# Side-chain substitutions in a minibinder against an anti-sigma factor antagonist

The target, an anti-sigma factor antagonist from Geodermatophilaceae: MQFDVERTTVLGRPALTVRGELDIATAPHLAEAFESQLSQQPQCLVVDLTDTTFMDSSGARQLARIARRAAADGVSLEVVCPSANRPVRLVVDLLDLRALVPIVESPSLTDDEVGP

The starting minibinder, 73 residues long: SVKEDVKEMKDLAYASVPDETERRIVIRVYDRLGKRLGEVLSAGGEDDIIEPMFESALKNLREIARKYREENN

Modelled complex:
């Protein structure tokens, strides 16, 4: 599986969609994409792991660094990891990654969802 | 030591994680985590993210193994 980080939009929010394996060789690509998005001074950002096939500790560390940076910059972060993504979710649980990273099942609805 | 802890983790995964696909993931993750921690310590440094993750993974695997032993005793 080829690794890819694509700039996308999730429920109107800027997002980074991560595909493939997130590990020591690929974590720098996510870091670079994150810094690029952060340079736009967003209010919020989503990191979407739905199509991520595997993550190791280097990948998890990169997510933790992203979360730390987002909090420091006042950027609202969600890291989407559906329970159906068993390989990545297993790693999230094994490493207690939720203590460091705002892992969510699905993207949160925004205040913009107010009806007509 | 980190090497001894990694060996324990691999042994626990083989003994206590019955799904082969999940077991391979756990072993792969722990092998790489131990290598990273070993590199940090060898350079005389510390890592306030890697170290807690290593401790969490050890704790969680021990808990799985403890439950397995209770069910089989």
């Amino acid at each position: 599986m080829q690794f890819d980080v694509e700039r996308t939009t999730v429920l109107g929010r800027p997002a980074l969609t991560v595909r493939g394996e997130l590990d020591i060789a690929t974590a720098p690509h996510l870091a670079e994409a994150f810094e690029s998005q952060l340079s736009q001074q967003p209010q919020c950002l989503v990191v979407d792991l739905t199509d991520t096939t595997f993550m190791d500790s280097s990948g998890a560390r990169q997510l933790a660094r992203i979360a730390r940076r987002a909090a420091a910059d006042g950027v609202s972060l969600e890291v989407v990891c559906p329970s159906a993504n068993r390989p990545v979710r297993l790693v999230v649980d094994l490493l207690d990654l939720r203590a460091l990273v705002p892992i969510v099942e699905s993207p949160s609805l925004t205040d913009d969802e107010v009806g007509p | 030591s980190v090497k001894e802890d990694v060996k324990e983790m691999k042994d626990l995964a083989y003994a206590s994680v019955p799904d082969e696909t999940e077991r391979r993931i756990v072993i792969r993750v722990y092998d790489r985590l131990g290598k990273r921690l070993g590199e940090v310590l060898s350079a005389g440094g510390e890592d306030d993210i890697i170290e807690p993750m290593f401790e969490s993974a050890l704790k969680n695997l021990r808990e799985i193994a403890r439950k397995y032993r209770e069910e089989n005793n």

The site on the target had a hydrophobic middle, made of Phe54, Pro87, Leu90, Val91, Leu94 and Leu95, and a charged rim that included Glu21, Asp56, Arg61, Arg68, Arg86 and Asp96. The binder's second helix crossed target Leu90 and Phe54 on its way toward Ser57, while its third helix ran from target Arg68 and Arg61 to Leu94, Leu95 and Asp96.

All structures and binding outcomes here were computed from modelled interfaces, and none was measured.

## L33R

In the starting design, the first running best, binder Leu33 on the second helix rested against target Ser57. With arginine there, the variant came out behind in the prediction. It could not be placed reliably on the target, so I can only suggest that a long, charged side chain was hard to accommodate.

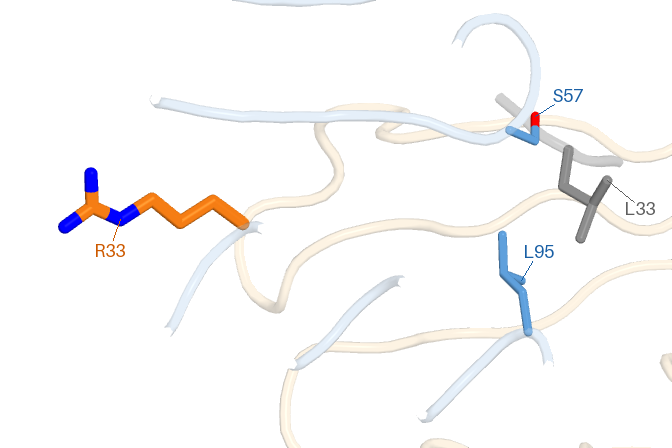
L33R overlaid on the earlier design's pose near target Ser57 and Leu95, with the old side chain gray, the new one orange and target residues blue. These views use one predicted model apiece and draw its polar contacts as dashes; only those that persist from model to model count as bonds in the text.

## D48N

Binder Asp48, at the start of the third helix, formed a salt bridge with target Arg68. Computed binding went down when it became asparagine, and no dependable pose emerged. Asparagine keeps the size of aspartate but drops its charge, which points to the ion pair as the useful feature.

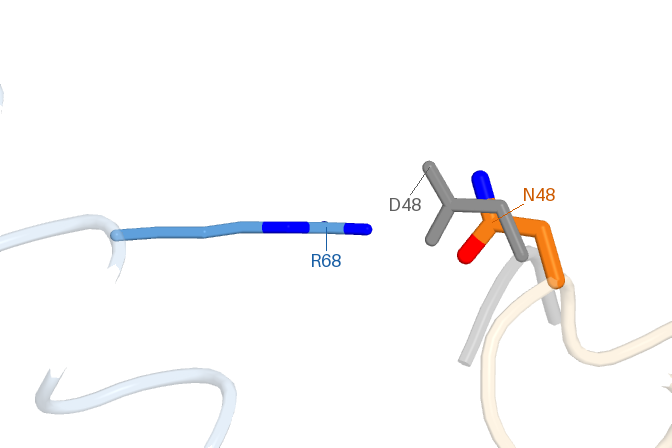
D48N beside target Arg68.

## M53W

Binder Met53 lay among target Ala60, Arg61 and Leu95. Replacing it with tryptophan was computed to be unfavorable, and the starting design remained the running best. The variant's placement was uncertain, but a rigid indole may fit poorly where a slender, flexible methionine can adapt.

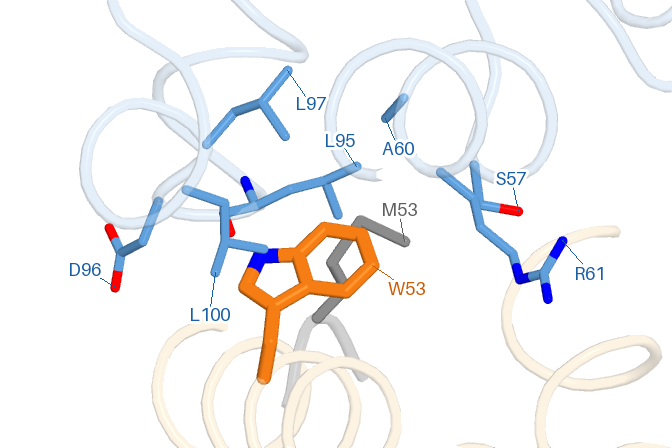
M53W superimposed on the earlier design's pose, among target residues including Ala60, Arg61 and Leu95.

## P52F

Binder Pro52, in the third helix, had no consistent contact with the target. With phenylalanine in its place, predicted binding was much stronger, and this variant became the running best.

The ring lay against target Asp96, Ala99 and Leu100. Elsewhere, binder Ile49 reached target Arg65, binder Val29 traded target Phe54 and Val91 for Leu95, and binder Arg36 was no longer close to the like-charged target Arg61. The gain probably came from covering more nonpolar surface, and perhaps also from removing a proline, which cannot donate a helical backbone hydrogen bond.

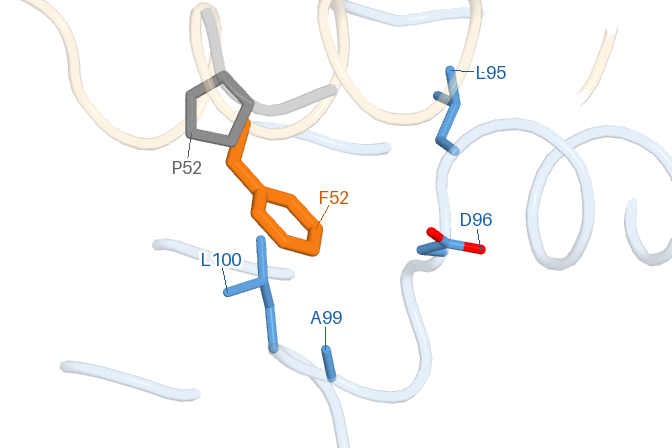
P52F with target Leu95, Asp96, Ala99 and Leu100.

## E22I

In the design now carrying P52F, binder Glu22 leaned on target Leu90. Predicted affinity decreased with isoleucine. The new side chain still touched that leucine, so being more hydrophobic brought no new partner. The likely cost was the loss of a negative charge near target Arg86, which the glutamate had paired with in the starting design.

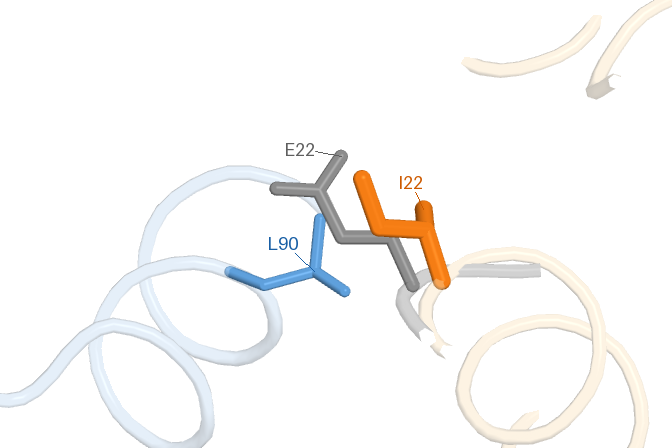
E22I next to target Leu90.

## E22D

The same binder glutamate, lying against target Leu90, was next shortened to aspartate. Computed binding was essentially unchanged, and the running best kept Glu22. The aspartate held the leucine contact and made a salt bridge with target Arg86, while binder Arg36 again came near target Arg61. Either acidic side chain seemed to serve here.

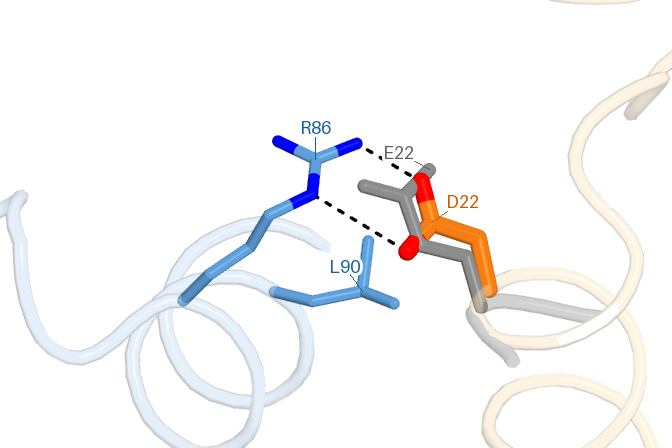
E22D with target Arg86 and Leu90.

## I25K

Binder Ile25 nestled among target Phe54, Pro87 and Leu90. Lysine at this position made predicted binding weaker. It retained only the phenylalanine contact, and binder Glu22, Val26 and Val29 lost touch with target Leu90, Leu94 and Leu95, respectively. A charge on this nonpolar patch probably loosened the neighboring stretch of helix.

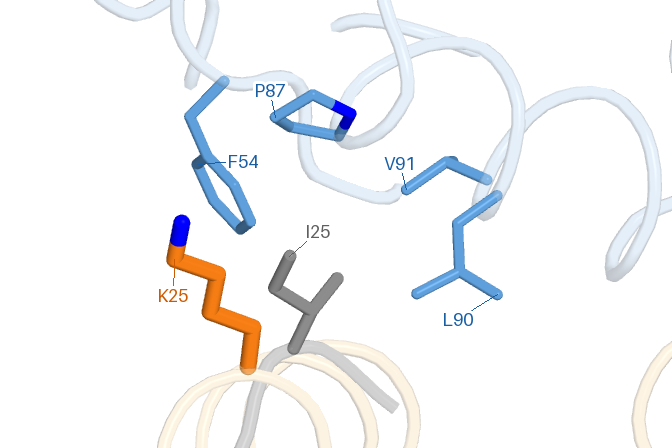
I25K among target Phe54, Pro87, Leu90 and Val91.

## V29W/D48Y

Binder Val29 touched target Leu95, and binder Asp48 was paired with target Arg68. Making both aromatic left the variant far behind in the prediction.

The tryptophan spread over target Asp56, Ser57, Leu94 and Leu95. The tyrosine lay against target Arg68 with a hydrogen bond in place of the salt bridge, and binder Ile49 lost contact with that arginine. Crowding at position 29 and the missing charge at 48 could both have contributed.

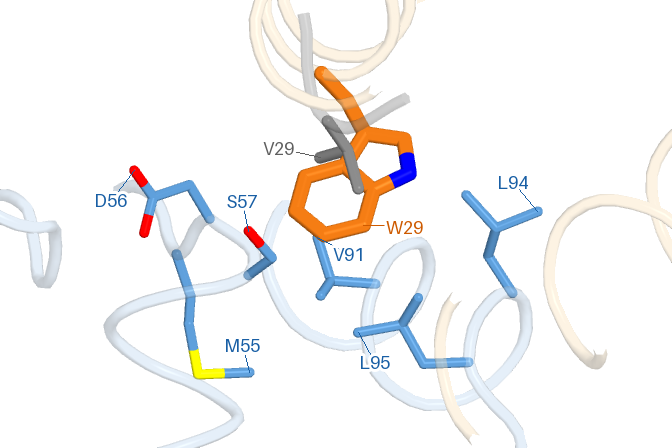
V29W with target residues including Asp56, Ser57, Leu94 and Leu95.

## V29M

Binder Val29, in contact with target Leu95, was then changed alone, to methionine. Computed binding went down. The methionine reached target Val91 and Leu94 as well as Leu95, but binder Arg28 came away from target Phe54. My reading is that a longer side chain here gained its own contacts at the expense of how the helix sat.

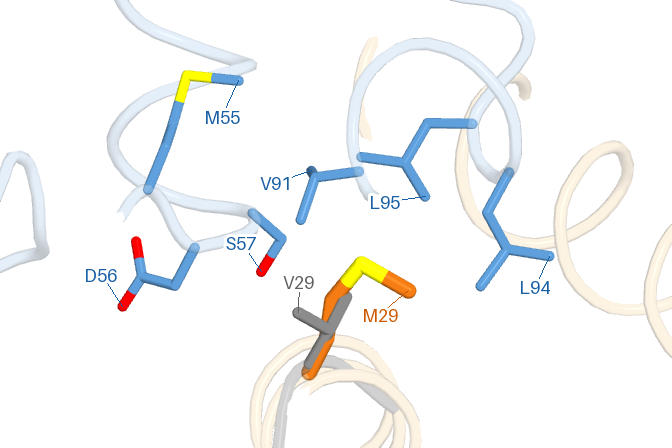
V29M with target residues including Val91, Leu94 and Leu95.

## R28W/S56Y

Binder Arg28 formed a salt bridge with target Glu21 and lay on Phe54, while binder Ser56 sat against target Leu95 and Asp96, hydrogen-bonding to the latter. Predicted affinity decreased sharply with tryptophan and tyrosine in their places.

The modelled complex was too uncertain to show new contacts. Tryptophan cannot make the ion pair, and tyrosine may be too large for the serine's space, but the effects could not be separated.

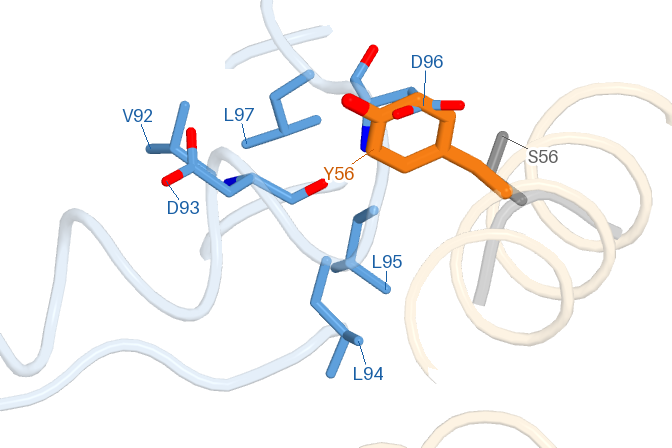
S56Y laid over the earlier design's pose, beside target residues Val92 through Leu97.

## D47W/S56F

Binder Asp47, in the loop before the third helix, lay against target Arg61 in a salt bridge. It became tryptophan, while binder Ser56, the hydrogen-bond partner of target Asp96, became phenylalanine. The pair was computed to be highly unfavorable, with no trustworthy pose. Both variants with a ring at position 56 fared badly, which suggests little room there, although each also removed a charged partner elsewhere.

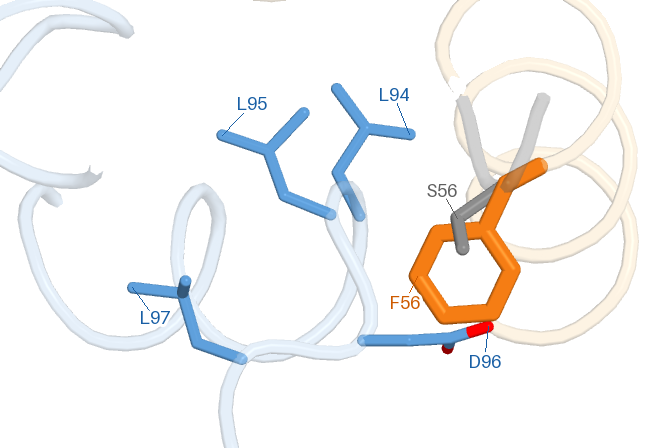
S56F overlaid on the earlier design's pose, with target Leu94, Leu95, Asp96 and Leu97.

## V26L/I50L

Binder Val26 contacted target Leu90 and Leu94, and binder Ile50 rested on target Arg61. With leucine at both positions, predicted affinity increased, and the pair joined P52F in the running best.

Each leucine kept its predecessor's partners. Binder Arg32 now packed against target Asp56, and the backbone of binder Leu33 hydrogen-bonded to target Ser57, while binder Val29 and Ile49 let go of target Leu95 and Arg65, respectively. A subtle improvement in fit seems likely, though neither substitution can be credited alone.

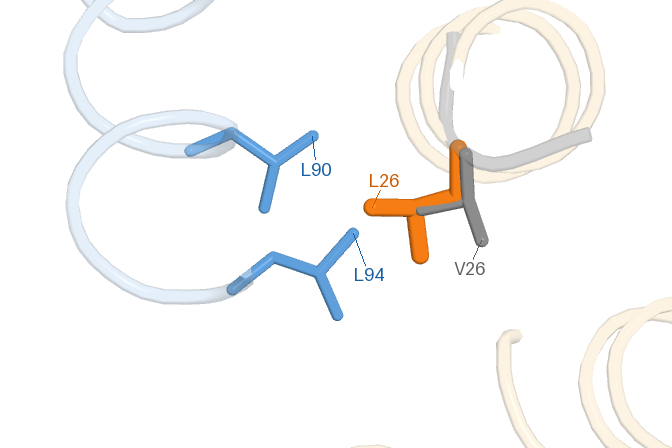
V26L with target Leu90 and Leu94.

## E22G

In this running best, binder Glu22 both paired with target Arg86 and touched Leu90. Glycine made predicted binding much weaker. It only grazed the leucine, the salt bridge was gone, and farther along the helix contacts with target Asp56, Ser57 and Ile24 were lost. Besides removing the charge and packing surface, glycine may have destabilized the helix.

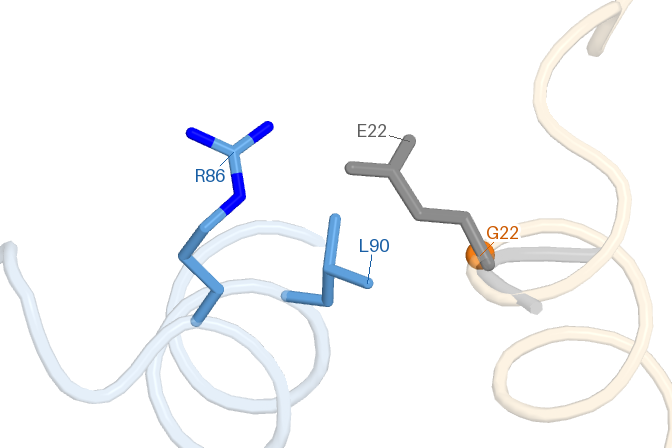
E22G near target Arg86 and Leu90.

## V29L/L33T

Binder Val29 now lay on target Phe54, and binder Leu33 met target Ser57 through packing and a backbone hydrogen bond. Computed binding went down steeply when they became leucine and threonine.

The new leucine touched target Asp56, Ser57, Val91, Leu94 and Leu95, and the threonine hydrogen-bonded to that serine. Binder Ala57 also gained a backbone hydrogen bond with target Leu94. However, neither binder position 29 nor Ile25 still touched target Phe54, a loss that may have outweighed the additions.

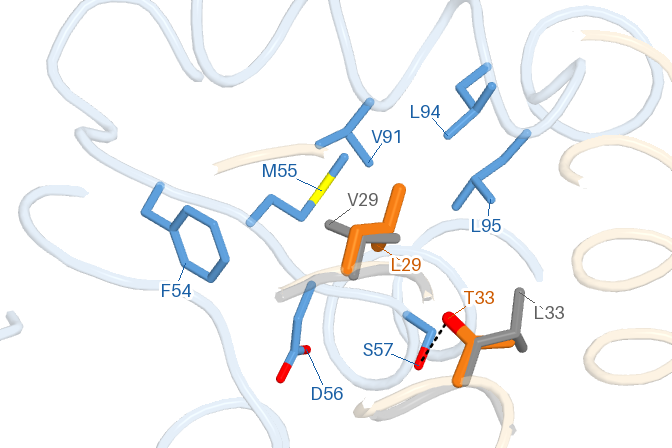
V29L/L33T with target residues including Phe54, Ser57, Val91 and Leu95.

## V29Y/R32Y

Binder Val29, on target Phe54, and binder Arg32, salt-bridged to target Asp56, both became tyrosine. This variant came out far behind in the prediction.

Binder Tyr29 contacted target Phe54, Met55, Asp56 and Val91 and hydrogen-bonded to the methionine's backbone. Binder Tyr32 lay on target Asp56 and hydrogen-bonded to Ser58. The salt bridges to target Asp56 and Glu21 disappeared, and binder Ile25 again left target Phe54. The new hydrogen bonds apparently could not repay the lost ion pairs and packing.

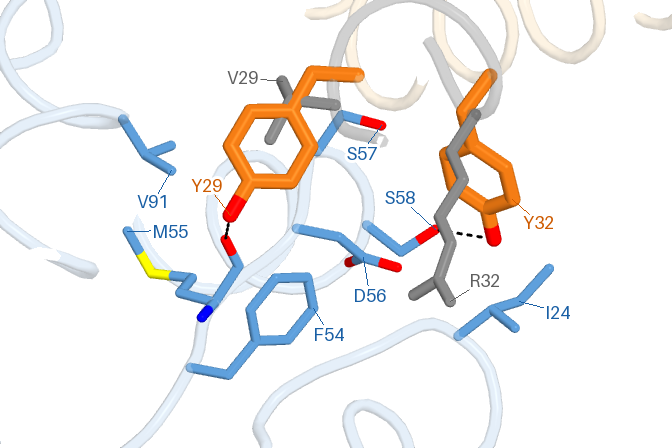
V29Y/R32Y with target residues including Phe54, Met55, Asp56 and Ser58.

## Y30F

Binder Tyr30 rested against target Leu94. Removing its hydroxyl was computed to be favorable, and the substitution was carried forward. Phenylalanine touched the same leucine, so the contacts do not explain the gain. Possibly a less polar ring was easier to bury there.

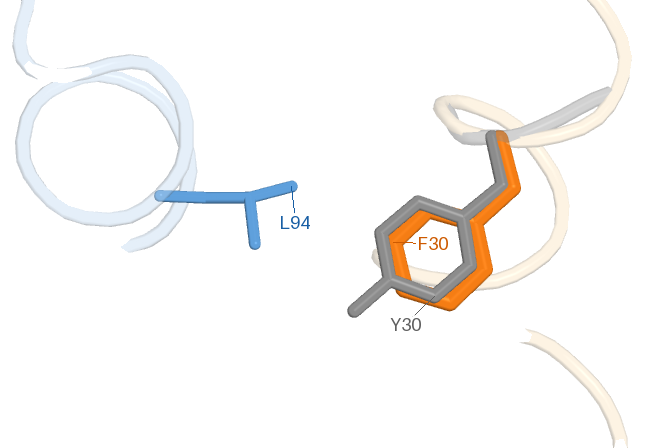
Y30F beside target Leu94.

## What this target wants from a binder

The best design overall carried V26L/Y30F/I50L/P52F, and its predicted binding was much stronger than that of the start.

Its sequence: SVKEDVKEMKDLAYASVPDETERRILIRVFDRLGKRLGEVLSAGGEDDILEFMFESALKNLREIARKYREENN

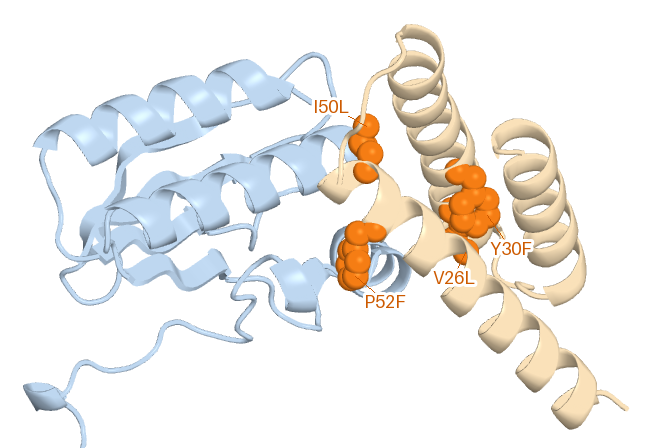
The final complex, with the target pale blue, the binder pale orange and the side chains that differ from the start as orange spheres.

The predictions favored well-fitted nonpolar side chains over the target's hydrophobic surface. The clearest case was binder Phe52 against target Ala99 and Leu100. They also favored binder Ile25 on target Phe54, Pro87 and Leu90, binder Phe30 on target Leu94, and binder Leu26 and Leu50, which were tested only together.

Around the rim, they favored complementary charge: an acid at binder position 22 for target Arg86, and binder Asp48 for target Arg68. Binder Arg28, Arg32 and Asp47 paired with target Glu21, Asp56 and Arg61, respectively, and appear worth keeping, though they were changed only in double substitutions. In the final model, target Asp96 was held by binder Ser56, Lys59 and Asn60, the last two never varied.

The predictions disfavored positive charge at binder positions 25 and 33, glycine or isoleucine at 22, tryptophan in place of Met53 and, less certainly, aromatic rings at 56. They also favored keeping binder Val29 small: every variant with a larger residue there came out behind, even though that residue touched more of the target.